Student: The target is an HPt domain-containing protein from an Acidobacteriota bacterium: MRGRKTLDAQALLATVDGDKEFLRRLVDLFFESCPGYLSEMRDSIARGHREGFCKAAHALKGGLGALHADASFDPALQMERIGREGNLAEAGQLQTVLEQELELLRPALTDLAERGAG

The starting minibinder is: SILRRLAELVVFGNGDLEDYIDLVEEAGEYVPEEDVEEAKREKKKNLAARRRAVARIYKRVREALA

Computed backbone of the complex, before any changes:
Amino acid sequence: MRGRKTLDAQALLATVDGDKEFLRRLVDLFFESCPGYLSEMRDSIARGHREGFCKAAHALKGGLGALHADASFDPALQMERIGREGNLAEAGQLQTVLEQELELLRPALTDLAERGAG
Amino acid sequence: SILRRLAELVVFGNGDLEDYIDLVEEAGEYVPEEDVEEAKREKKKNLAARRRAVARIYKRVREALA
Repeated sequence: MRGRKTLDAQALLATVDGDKEFLRRLVDLFFESCPGYLSEMRDSIARGHREGFCKAAHALKGGLGALHADASFDPALQMERIGREGNLAEAGQLQTVLEQELELLRPALTDLAERGAG
Repeated sequence: SILRRLAELVVFGNGDLEDYIDLVEEAGEYVPEEDVEEAKREKKKNLAARRRAVARIYKRVREALA
């Protein structure tokens, strides 16, 4: 029903009150932080560090929620769930899915911050 | 910087009410006290209201620093 949109642009613009510069700042901050969280998740899978994995997944999920990025939010939520109660060995493919969705999200957010928010 | 910390509050949120209040009060160096008090009241409503209140404070701080 909900979730599967790369980006709910109207909801995100409402969050930033139409402020294009603030939107760009949020986007930059999120993608500046992403590599560190993704790296921590991969390292945690390799080492079995459940708590570190869950913390990183929680951070990504929160940021994706703030950006109204439903398609990326769903796999991040599932990653967090795996960190709390699942088998970390199962997380590798799901992280690949998340990374693919993030590749779609970046240009959508960049376009919104540059083209439509003016 | 305070602008980065405000943006981090929106994106990653610490979840700690003390951290939210502390940052909003620090922003009071740049914005009227009434705006700070309004942001504190919005905190208790819901996450969306809190994020919008931070966005408004962010804009005013940015303008004050410009």

Tutor: Every structure and every effect on binding here is a computed prediction, and none is a measurement.

Student: What does L3D/Y58V do to the starting design?

Tutor: It is predicted to diminish binding sharply. In the binder's fourth helix, Tyr58 lies against the target's Phe22 and hydrogen bonds to Glu21 and Arg25, while Leu3, in the first helix, only grazes Arg25. Valine lacks tyrosine's reach and hydroxyl, which may matter, but the variant has no reliable placement and the edits cannot be separated. The start remains the parent.

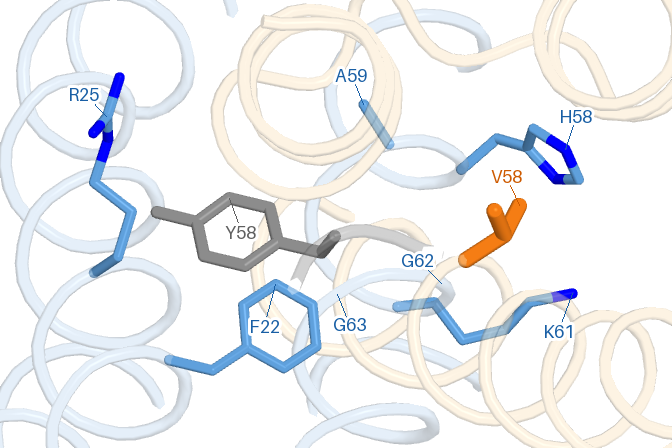
Y58V overlaid on the parent's pose near Phe22 and Arg25, with the old side chain gray, the new one orange and target residues blue. These views use one predicted model apiece and draw its polar contacts as dashes; only those that persist from model to model count as bonds in the text.

Student: And R4N/R62G?

Tutor: This pair is predicted to diminish binding. The binder's Arg4 forms a salt bridge with the target's Glu32, and Arg62, in the fourth helix, bridges to Asp19 and Glu21. Both positive charges go, and glycine may also loosen the helix, though the new pose is too uncertain to say.

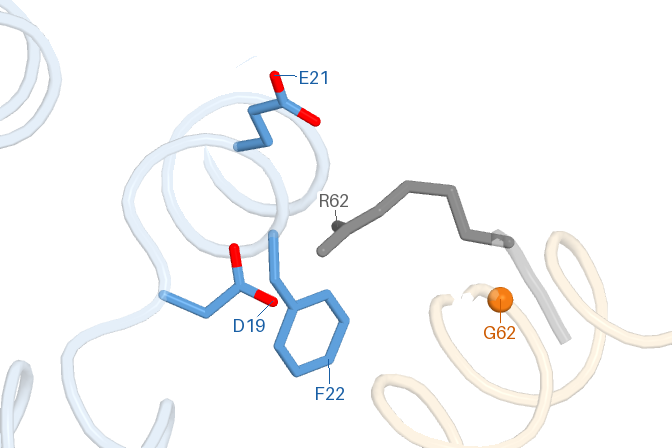
R62G beside the target's Asp19, Glu21 and Phe22.

Student: How does V11H/R62H fare?

Tutor: Predicted binding falls steeply. The binder's Val11 nestles against the target's Leu26 and Phe30, with a backbone hydrogen bond to Gly63. Histidine is bulkier and more polar than valine, and at 62 it is a short, mostly neutral substitute for arginine. Either could hurt, and no dependable pose emerges.

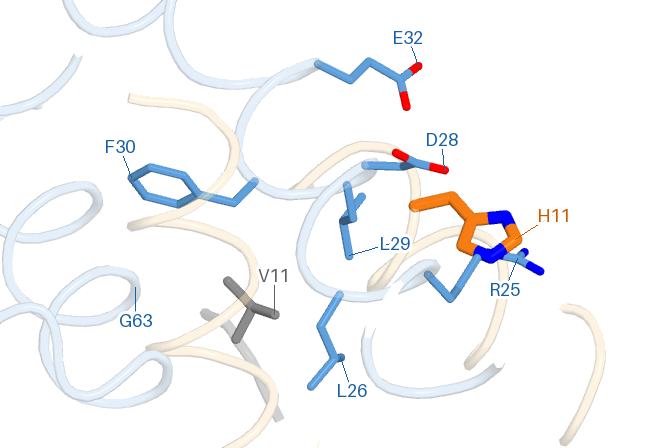
V11H superimposed on the parent's pose, near the target's Leu26, Phe30 and Gly63.

Student: What about E8W/K43L?

Tutor: That is predicted to boost binding, and it becomes the parent. The binder's Trp8 touches the target's Leu29, as Glu8 did, but a broad ring plausibly covers a leucine better than a carboxylate does. Position 43, in the third helix, has no lasting target contact before or after, yet I cannot exclude a contribution from it. The gain comes although the binder's Tyr58 loses its hydrogen bond to Glu21.

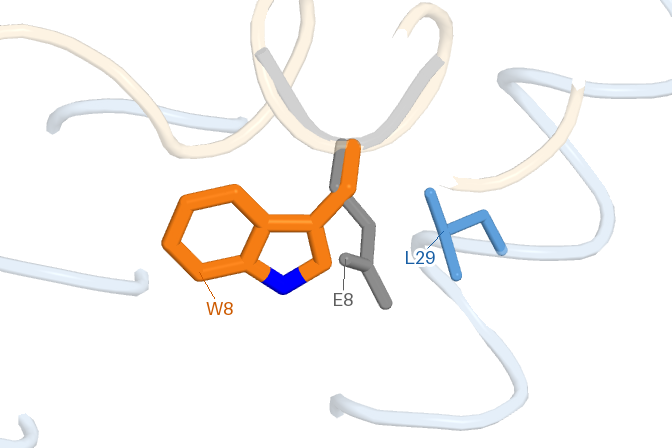
E8W next to the target's Leu29.

Student: What happens with A55R/R62K?

Tutor: The pair is predicted to diminish binding greatly, leaving the pose unresolved. In the binder's fourth helix, Ala55 sits against the target's Phe22, where arginine may be too large. Lysine keeps the charge at 62, though it might not span Asp19 and Glu21 as arginine's forked tip does.

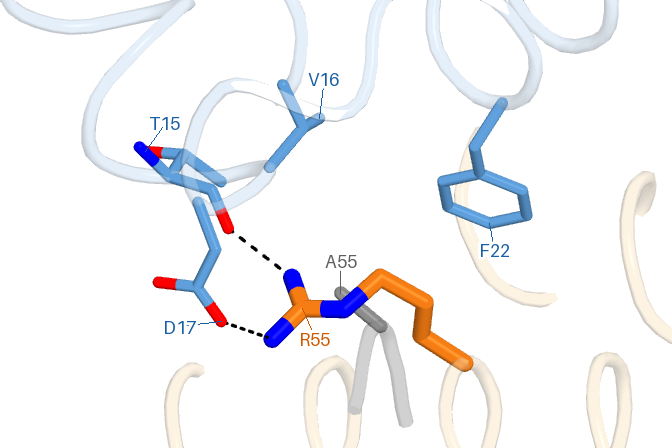
A55R among the target's Thr15, Val16, Asp17 and Phe22.

Student: And F12I/Y58R?

Tutor: Another large drop in binding is predicted. The binder's Phe12 spreads across the target's Phe30, Ser33, Tyr37, Ala59 and Gly63, and Tyr58 rests on Phe22. Isoleucine has a different shape, and arginine would bring positive charge near the target's Arg25. Without a trustworthy pose, these remain suspicions.

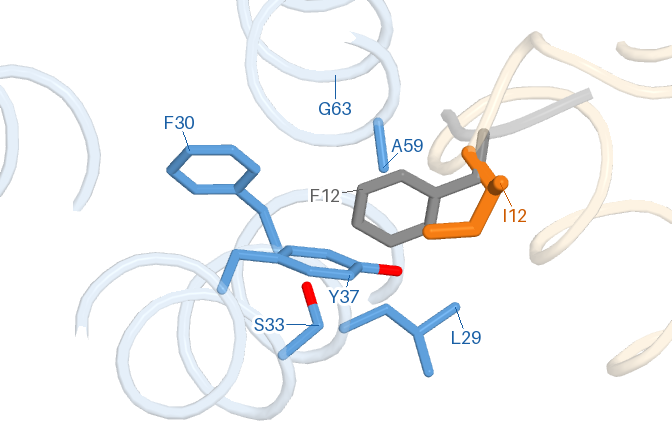
F12I near the target's Phe30, Ser33, Tyr37 and Ala59.

Student: What does Y58L/R62L give?

Tutor: It is predicted to diminish binding strongly, with no settled placement. Leucine could offer the target's Phe22 a greasy surface from position 58, but not an aromatic ring. At binder position 62 it cannot make salt bridges, so Asp19 and Glu21 would lose their partner.

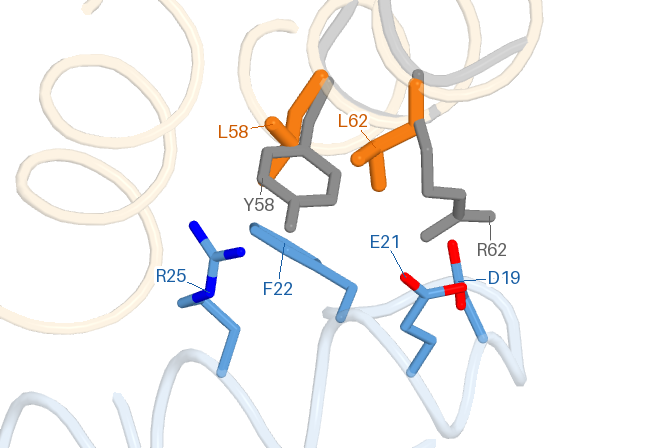
Y58L and R62L overlaid on the parent's pose, facing the target's Asp19, Glu21, Phe22 and Arg25.

Student: What about V11N alone?

Tutor: It is predicted to diminish binding. The binder's Asn11 keeps the backbone bond to the target's Gly63 and adds a hydrogen bond to the backbone of Leu26, while Arg4 picks up contact with Leu29. However, valine's nonpolar contacts with Leu26 and Phe30 disappear. I infer that an extra hydrogen bond does not repay putting an amide in this greasy spot.

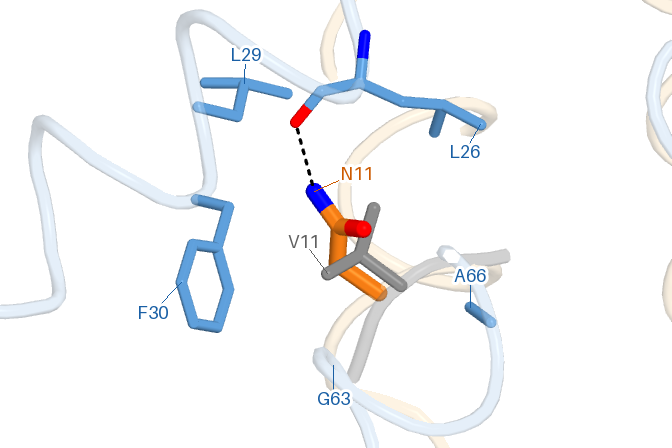
V11N among the target's Leu26, Leu29, Phe30 and Gly63.

Student: And V11F/K45E?

Tutor: Modelled binding is heavily diminished. Phenylalanine keeps binder position 11 nonpolar, but may be too big for the space beside the target's Leu26 and Phe30. Lys45, in the third helix, has no consistent target contact, although reversing its charge could affect the binder itself. The variant's position is unclear, so crowding is only a guess.

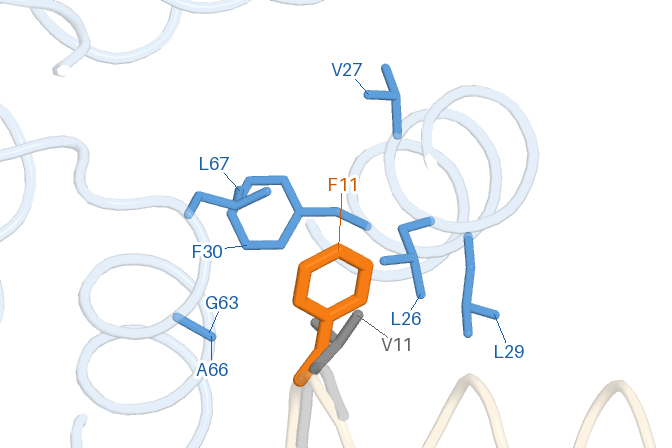
V11F surrounded by the target's Leu26, Phe30, Gly63 and Leu67.

Student: How does W8V/R62S compare with the parent?

Tutor: It is predicted to diminish binding by a wide margin. The binder's Val8 still touches the target's Leu29, with a smaller side chain, but Ser62 loses the salt bridges to Asp19 and Glu21 and holds nothing in their place. The binder's Val10 also leaves Phe22, while Tyr58 gains a hydrogen bond to Arg25. The lost bridges are a likely cost, though shrinking Trp8 may share the blame.

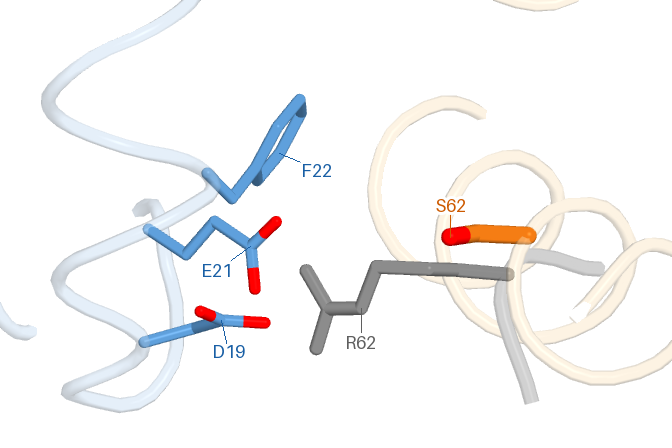
R62S opposite the target's Asp19, Glu21 and Phe22.

Student: What does R4F do?

Tutor: This edit is predicted to boost binding, so it joins E8W/K43L in the parent. Binder position 4 trades its salt bridge with the target's Glu32 for contact with Leu29. The binder's Val11 and Phe12 now reach Leu29 too, and Arg56 forms a salt bridge with the target's Asp17. Fuller burial of that leucine may be what outweighs the lost bridge.

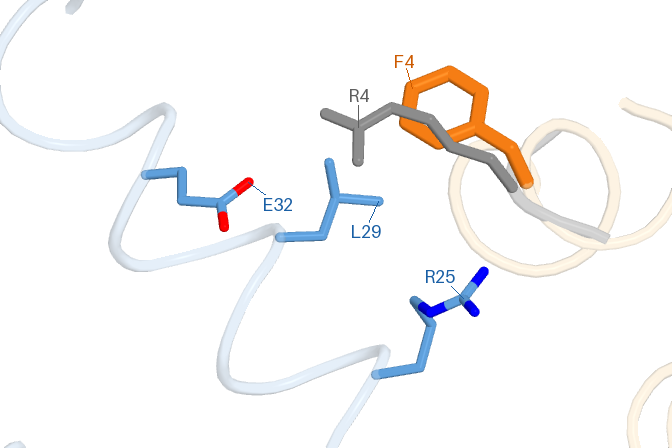
R4F near the target's Arg25, Leu29 and Glu32.

Student: What about A7W/V11H?

Tutor: Binding is predicted to diminish drastically, and no credible pose remains. The binder's Ala7 only brushes the target's Phe22, Arg25, Leu26 and Leu29, but that need not mean there is room for tryptophan. Histidine again replaces Val11, which now touches Leu26, Leu29 and Phe30, so either edit could be responsible.

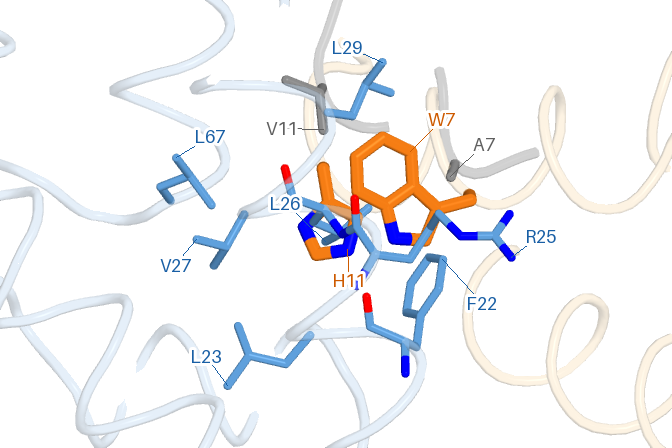
A7W and V11H superimposed on the parent's pose, near the target's Phe22, Arg25, Leu26 and Leu29.

Student: And V10Q/R52N?

Tutor: The prediction is a severe loss of binding. The binder's Val10 leans on the target's Phe22 and Leu26, and Arg52, in the fourth helix, reaches Ala14. Glutamine would bring a polar group to a nonpolar patch, and asparagine might fall short of Ala14, but the uncertain pose confirms neither idea.

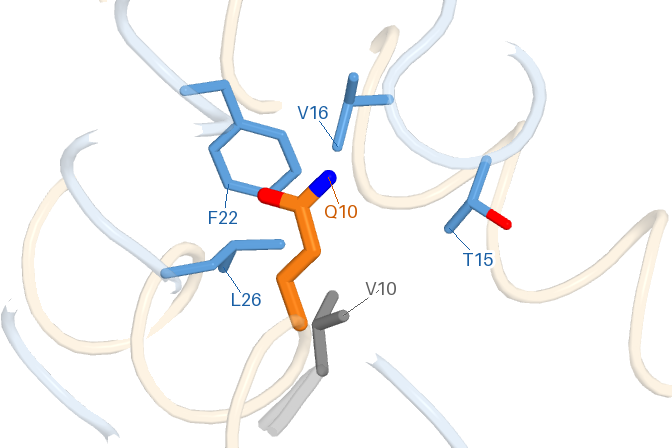
V10Q overlaid on the parent's pose, beside the target's Val16, Phe22 and Leu26.

Student: How does R52Y/Y58I turn out?

Tutor: It is predicted to diminish binding substantially, without a well-defined pose. A stiff ring replaces the flexible binder arginine beside the target's Ala14, and a branched side chain replaces the ring on Phe22. Every replacement of Tyr58 has fared poorly, though always alongside another edit.

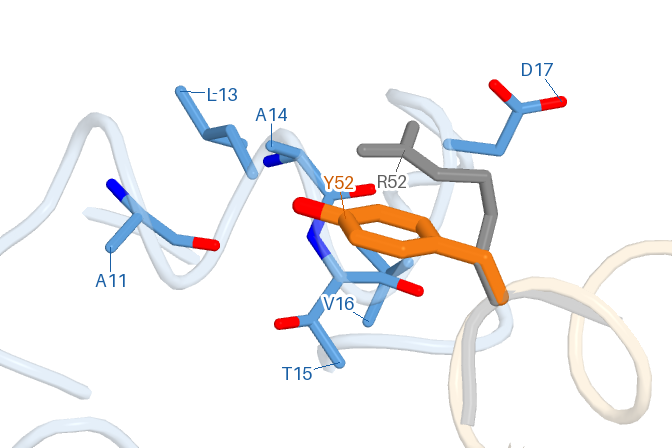
R52Y superimposed on the parent's pose, near the target's Ala14, Thr15 and Asp17.

Student: What comes of F4R/F12N?

Tutor: Together they are predicted to boost binding, giving a new parent. The binder's Arg4 recovers its salt bridge with the target's Glu32 while touching Leu29. Asn12 exchanges phenylalanine's broad contact for hydrogen bonds to Ser33, Tyr37 and the backbone of Leu29. Elsewhere, the binder's Ala7 settles against Phe22 and Arg25, and Val11 reaches Leu67. Three binder contacts go: Val11's backbone bond to Gly63, Arg51's touch on Thr15 and Arg56's bridge to Asp17.

Since F4R undoes R4F, this design differs from the earlier E8W/K43L parent only by F12N, and is predicted to bind better. Asparagine therefore seems useful here, probably because its amide finds several polar partners.

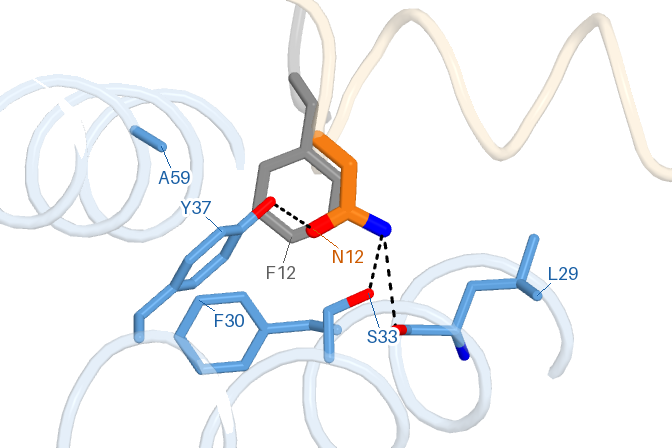
F12N among the target's Leu29, Phe30, Ser33 and Tyr37.

Student: And A55T/R62M?

Tutor: That is predicted to diminish binding markedly, so the parent stays. The binder's Ala55 fits against the target's Val16 and Phe22, where threonine adds bulk and suits a helix less well. Methionine has much of Arg62's length but no charge for Asp19 and Glu21. The variant cannot be placed reliably, leaving both explanations open.

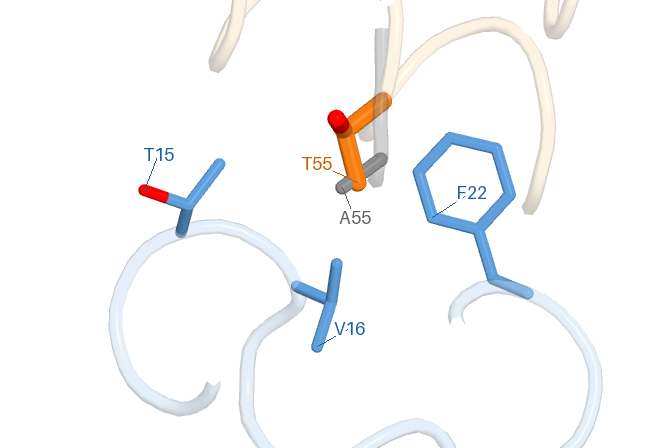
A55T beside the target's Thr15, Val16 and Phe22.

Student: Which design comes out best overall?

Tutor: The one carrying E8W/F12N/K43L, with Arg4 restored. It has a confidently modelled interface and is predicted to bind far better than the start: SILRRLAWLVVNGNGDLEDYIDLVEEAGEYVPEEDVEEAKRELKKNLAARRRAVARIYKRVREALA

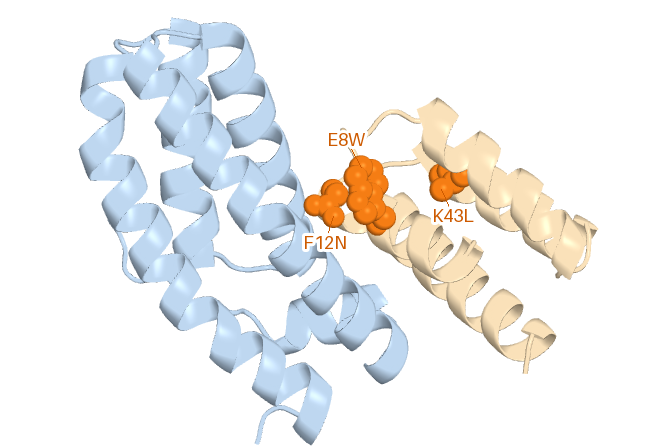
The final complex, with the target pale blue, the binder pale orange and the side chains that differ from the start as orange spheres.

Student: So what does this target want from a binder?

Tutor: The predictions favor nonpolar cover for the target's Phe22, Leu26, Leu29 and Phe30, with polar partners around the edges. On the binder's first helix, that means small Ala7, compact nonpolar Val10 and Val11, and Trp8 against Leu29, though tryptophan's gain is not separated from K43L. Position 12 favors asparagine, hydrogen bonding to the target's Ser33 and Tyr37. Position 4 can use phenylalanine on Leu29 or, as in the best design, arginine reaching both Leu29 and Glu32.

On the fourth helix, they favor keeping small Ala55 and aromatic Tyr58 against the target's Phe22, and Arg62 paired with Asp19 and Glu21. They disfavor polar side chains at binder positions 10 and 11, added bulk at 7, 11 and 55, and replacing Arg52, Tyr58 or Arg62. Apart from V11N, those warnings rest on paired edits, so each is tentative.